Substitutions in a minibinder against a purine NTP pyrophosphatase

The target was the non-canonical purine NTP pyrophosphatase from the Patescibacteria group.

Target sequence: MKEIIYVTGNNLKFDVAKKKIAGFGFDLVQKKLETPEIQSMDVKEVASFSAKWASDKLRKAVAVTDAGFYIEALNGFPGPFIKYINKWLTAEDILNLMRGKEDRGVEVRACLGYCEPGEEPVAFTGVSKGRLALVPAGKRTTPIDELFIPDGYDRPASEIPWEEMAKFWGEGADGTWKQLAEYLKAKDEDS

Starting binder: MSKEEAIELIMKFLKEKLGIEDFSEEEVKKYLDEIEEEYPDPDDDADKKAHQFVFYLMFGNDDR

Structure prediction before any mutation:
């Protein structure tokens, strides 16, 4: 059974991912290891670099996960820096940045970076497209939850029945993990 | 009270939407406590707690 190190400090994400990928015959092991996160607007580059760096350091197959929130009218801001924006800005601050802008298009991008020792990294993505709300909803959450209206919906994520959140997040919460598992299964069968 | 209701909702979600049946009520409660520490819920609403759990699972910050 192939062992994959999931480099994350998020115990819930690890526990869920481990249970999901076990059905594909892979063993997921958690490692809390601070990786360099390069300053790129491309979440695929961030995740790929971190996976490569950690895989080389640990001499193991590594997965990392990252996410980004891309506002078209703001040239992709904040991109992968959503953690810092959530800490420093409110939903209202984001709306103030939109003053005078007409394009309300946004994307939420999930990314899983994977690397085996001595190899080049690969990345898997899930994309949720939508638009930025005119007023925030879902008090005392993050700006993403208060402002993101996914395609196919008429209200921000904070007001969508939580049972449906997996549906609009790139074929569910495990979309990138399923892509990884399928990639590894195909790679193993061809070798 | 509302936490107990949220646990039931979350366990249903894990089973029905993610196919995960081997989460215990104690595990779900542990994660709700962790999430509430980061995102306090002043309204004490079970549906909101379940929503925050699912959101944290999908979008929650992690340090590596």
């Amino acid at each position: 059974m192939k062992e994959i190190i999931y480099v994350t400090g998020n115990n819930l994400k690890f526990d869920v991912a481990k249970k999901k990928i076990a059905g594909f015959g892979f063993d997921l092991v958690q490692k809390k290891l601070e990786t360099p996160e390069i300053q790129s607007m491309d979440v695929k580059e961030v995740a790929s670099f971190s996976a490569k760096w950690a895989s080389d350091k640990l001499r193991k197959a590594v997965a990392v996960t990252d996410a980004g929130f891309y506002i078209e009218a703001l040239n992709g801001f904040p991109g992968p820096f959503i953690k810092y924006i959530n800490k420093w800005l409110t939903a209202e601050d984001i709306l103030n940045l939109m003053r005078g802008k007409e394009d309300r298009g946004v994307e939420v991008r999930a990314c899983l970076g994977y690397c085996e020792p001595g190899e080049e990294p690969v990345a898997f993505t899930g994309v949720s497209k939508g638009r930025l709300a005119l007023v925030p909803a879902g008090k005392r959450t993050t700006p993403i939850d208060e402002l993101f209206i996914p395609d196919g919906y008429d209200r921000p994520a904070s007001e969508i029945p939580w049972e449906e959140m997996a549906k609009f997040w790139g074929e569910g919460a495990d979309g990138t993990w399923k892509q990884l598992a399928e990639y590894l299964k195909a790679k193993d069968e061809d070798s | 009270m509302s936490k107990e209701e949220a646990i039931e909702l979350i366990m249903k979600f894990l089973k029905e939407k993610l196919g995960i049946e081997d989460f215990s009520e104690e595990e779900v409660k542990k994660y709700l406590d962790e999430i509430e520490e980061e995102y306090p819920d002043p309204d004490d609403d079970a549906d909101k707690k379940a929503h925050q759990f699912v959101f944290y699972l999908m979008f929650g910050n992690d340090d590596r």

All structures and binding changes were computed rather than measured, and reflect how a model judged each variant's interface.

The first mutant was P42M/H51F. Loop residue P42 had no steady partner, while H51, in helix 3, hydrogen-bonded to the backbone of target A157 and lay against S158, W162 and M165. The pair was predicted to be detrimental to binding, so the starting design remained the current lead. M42 stayed out of contact, and F51 sat among target R140, D145, A157, W162 and M165, perhaps too polar a site for a ring without hydrogen-bonding groups.

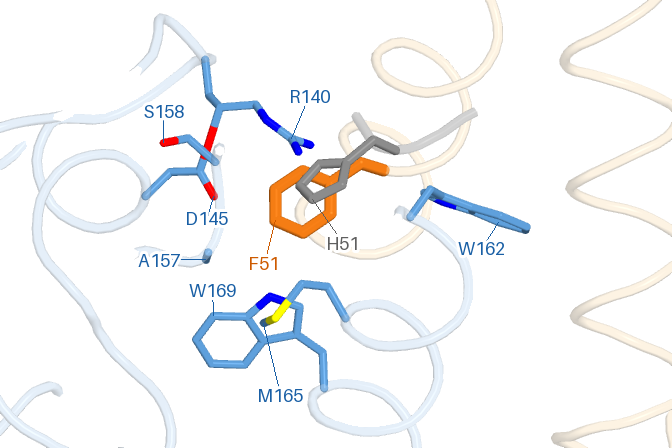
H51F beside target D145, A157 and W162, with the old side chain gray, the new one orange and target residues blue. Throughout, dashed lines are the polar contacts of just the one model drawn; the text counts only contacts that most of the models share.

Y39H/L57S changed a loop tyrosine without steady contacts and a helix 3 leucine resting on target L12 and V16. The modelled interface was about as good as the current lead's, and the pair was not kept. Serine still reached both residues, and new hydrogen bonds from binder H51 to the target backbone may have offset its smaller size.

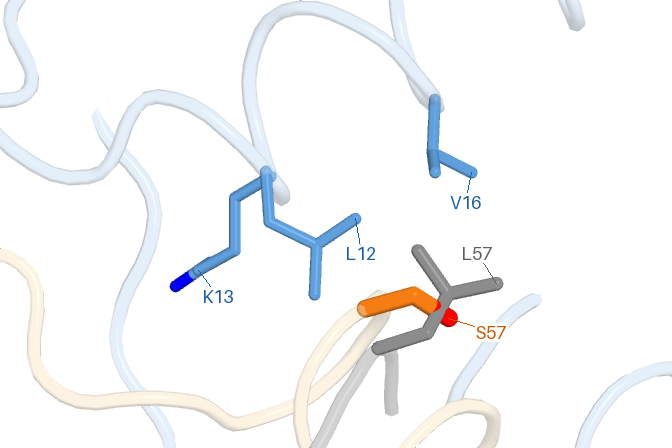
L57S with target L12, K13 and V16.

F13I replaced a helix 1 ring lying against target W162 and A166. Incorporating it was expected to reduce affinity. Isoleucine touched only W162, suggesting that the larger ring was needed to span this nonpolar patch.

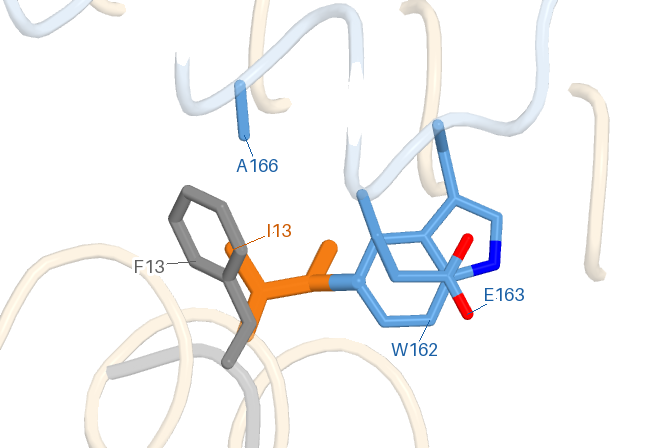
F13I with target W162, E163 and A166.

D63E/R64E altered the binder's tail. D63 had a backbone hydrogen bond to target G9 and a salt bridge to K83, while R64 paired with target E37 and D66. This form was predicted to grip about as tightly and was set aside. The salt bridges disappeared and E63 lay near the like-charged target E34, but binder D62 took over the G9 bond, possibly compensating.

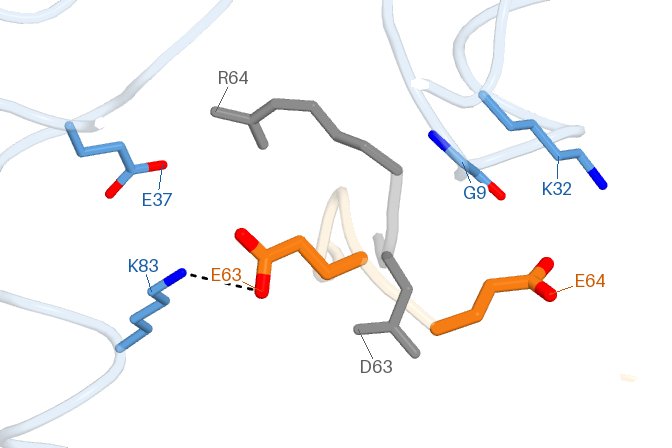
D63E/R64E near target G9, K32, E37 and K83, with the old binder laid onto the new pose.

In L9W/Q52Y/R64H, the original L9 in helix 1 touched target W162, Q52 in helix 3 grazed target T141, and R64 held its two salt bridges. Given these substitutions, the binder was expected to bind worse. No reliable pose emerged, so contacts could not explain the loss.

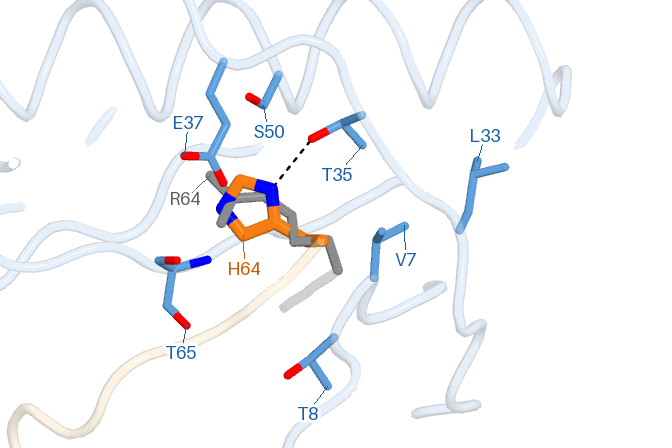
R64H with target V7, T35 and E37.

H51F/F53R replaced the histidine bonded to target A157 and a helix 3 phenylalanine covering target L12. Affinity was estimated to be far lower than the current lead's. The pose was again uncertain, leaving the cost of putting a charge beside that leucine a conjecture.

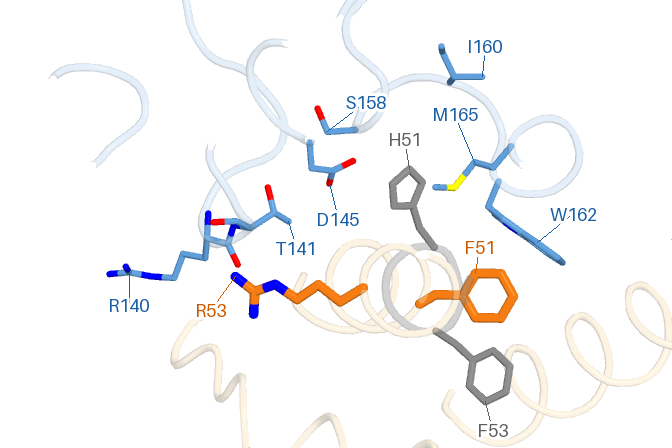
H51F/F53R laid onto the earlier design's pose, with target D145, W162 and M165.

Y31H/H51F/R64Q changed the same histidine, the salt-bridged arginine, and Y31 in helix 2, which touched target L12 and hydrogen-bonded to D15 and the N11 backbone. For predicted binding the combination was neutral, and the starting design stayed in place. H31 kept the D15 bond, F51 met target R140, W162 and M165, and Q64 touched target G9. A new salt bridge from binder E27 to target K19 may have helped balance the lost polar contacts.

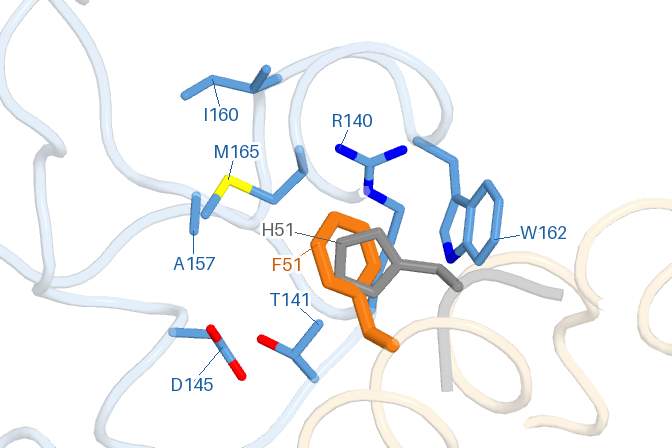
H51F with target R140, W162 and M165.

D63R reversed the charge of the tail aspartate that engaged target G9 and K83. It was predicted to boost affinity, and this mutant became the current lead. R63 formed salt bridges with target E37 and D66 and hydrogen bonds with T35 and S50, while binder R64 gave up its bridge to E37. In this pose, the acidic pocket was probably better served from position 63.

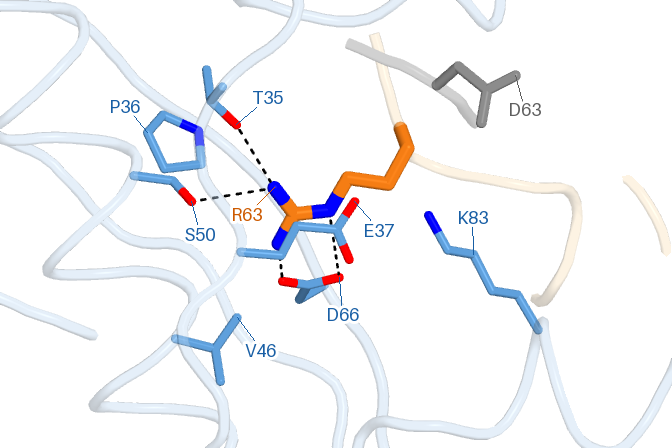
D63R with target T35, E37, S50, D66 and K83.

On that background, Q52M replaced the glutamine that skimmed target T141. This form was modelled as gripping less tightly. Methionine made fuller contact with T141, but binder L18 and D22 lost backbone hydrogen bonds to target K20 and K19, which may have outweighed the local gain.

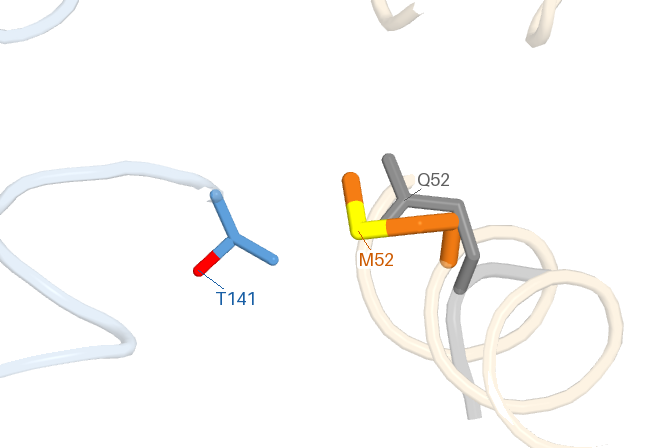
Q52M beside target T141.

H51F was then made alone, replacing the histidine that bonded to the target's A157 backbone and touched S158 and M165. With it, the binder was expected to bind far worse. Phenylalanine found neighbours in target T141, D145, A157, W162 and M165, but could not make the hydrogen bond. Packing apparently did not replace that polar interaction, although the neutral Y31H/H51F/R64Q suggested that the cost depended on context.

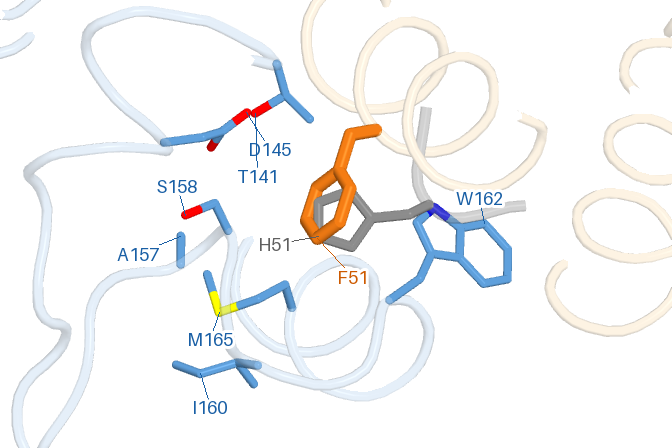
H51F with target D145, A157, S158 and M165.

L57F/R64Y changed the leucine against target L12, K13 and V16, and an arginine that now only brushed target G9 and E34. Estimated affinity fell far below the current lead's. Y64 settled against target G9, K32 and L33, while F57 lost target K13, and binder V54 and F55 lost target M165. The bulkier F57 may have unseated helix 3, but neither substitution was tested alone.

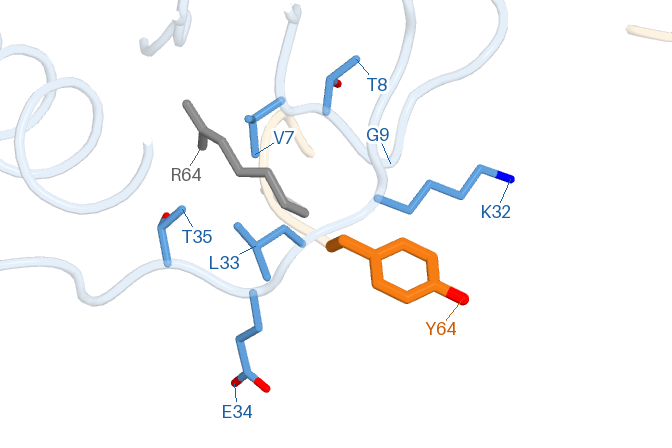
R64Y with target G9, K32, L33 and E34.

Y31H/N61P replaced the tyrosine bonded to target N11 and D15, and a tail asparagine whose backbone bonded to target N10. The pair was computed to benefit binding and was carried forward. H31 kept the D15 bond but not the N11 one, and P61 kept the N10 bond. These contacts did not explain the gain, though proline may have stiffened the tail.

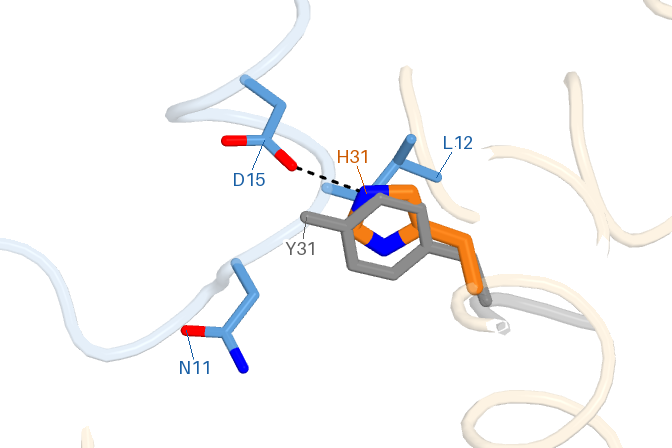
Y31H with target N11, L12 and D15.

Next came K17Q/I35L/R63D. K17 in helix 1 touched target A166, I35 in helix 2 grazed target L12, and R63 filled the acidic pocket. The predicted interface was better than the current lead's, and all three substitutions were kept. The pose shifted: Q17 lay along target A166, K167 and G170, L35 had no steady partner, and D63 regained its backbone bond to target G9. Binder F13 reached target W169, and binder R64 again occupied the pocket, which probably made R63 dispensable.

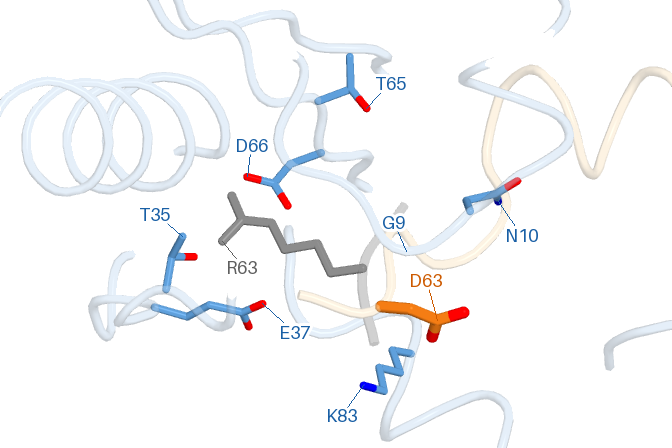
R63D with target G9, T35, E37 and D66.

I20L/F59M/D63R changed three loop residues: I20 against target K19 and K20, F59 against target V108, A110 and W169, and D63 at target G9. Incorporating them was predicted to leave affinity about the same, so they were dropped. In another shifted pose, L20 met target D15, V16 and K19, M59 added target A67 and I82 but lost A110, and R63 paired with target E37. Lost helix 1 contacts may have cancelled any gains.

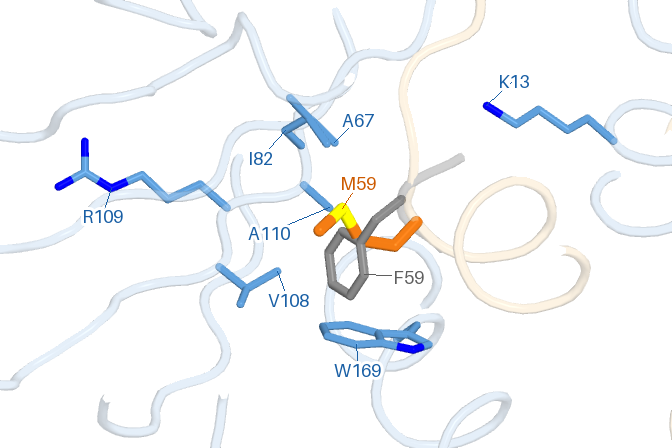
F59M with target A67, I82, V108 and W169.

F23D/L57W replaced a loop phenylalanine lying across target D15, V16 and K19, and the leucine on target L12, K13 and V16. Given this pair, the binder was expected to bind worse. The pose moved, D23 made no steady contact, and W57 lost L12. Lost nonpolar packing at binder position 23, crowding at 57, or both could have been responsible.

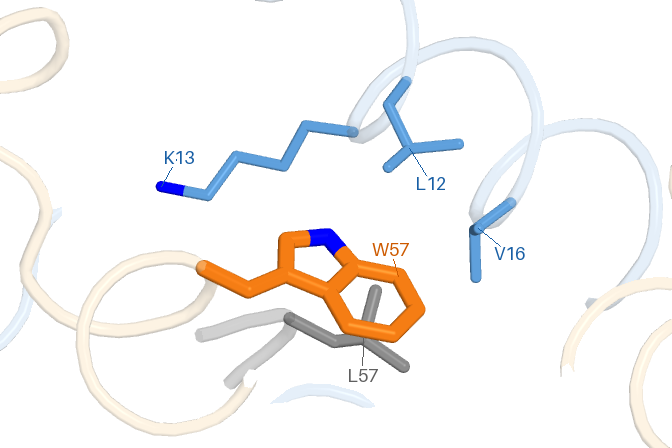
L57W with target L12, K13 and V16.

The best design overall carried K17Q/Y31H/I35L/N61P, with position 63 back to aspartate. It had a confidently modelled interface and was predicted to bind far better than the start.

Final binder: MSKEEAIELIMKFLKEQLGIEDFSEEEVKKHLDELEEEYPDPDDDADKKAHQFVFYLMFGPDDR

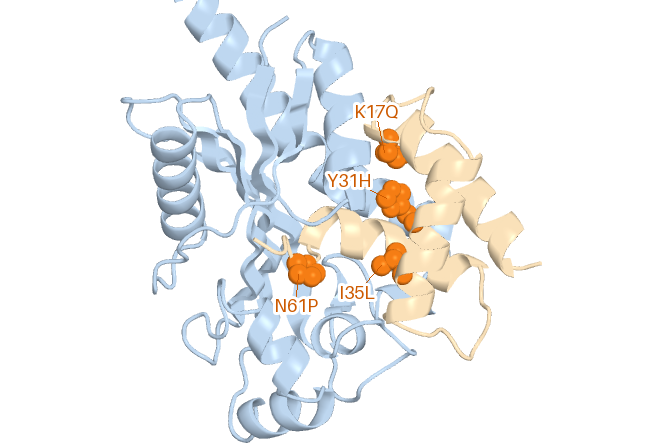
The final complex, with the target pale blue, the binder pale orange and the K17Q/Y31H/I35L/N61P side chains as orange spheres.

Taken together, the predictions favored nonpolar cover for two target surfaces. Binder F13, V54, F55, M58 and F59 gathered around target W162 and W169, while binder F23, F53 and L57 covered the helix bearing target L12 and V16. Binder position 13 preferred phenylalanine to isoleucine, and 52 glutamine to methionine. Position 51 preferred a ring able to hydrogen-bond, and its histidine ended up bonded to target W169.

In the binder's tail, the favored designs made backbone hydrogen bonds to the target's T8 to N10 stretch and placed an arginine, from either 63 or 64, against target E37 and D66, although two mutants without it held level with the start. Q17, H31, L35 and P61 were favored only as parts of combinations. The predictions argued against phenylalanine at binder position 51 and, less cleanly because other substitutions came along, against charges at 23 or 53 and aromatic bulk at 57.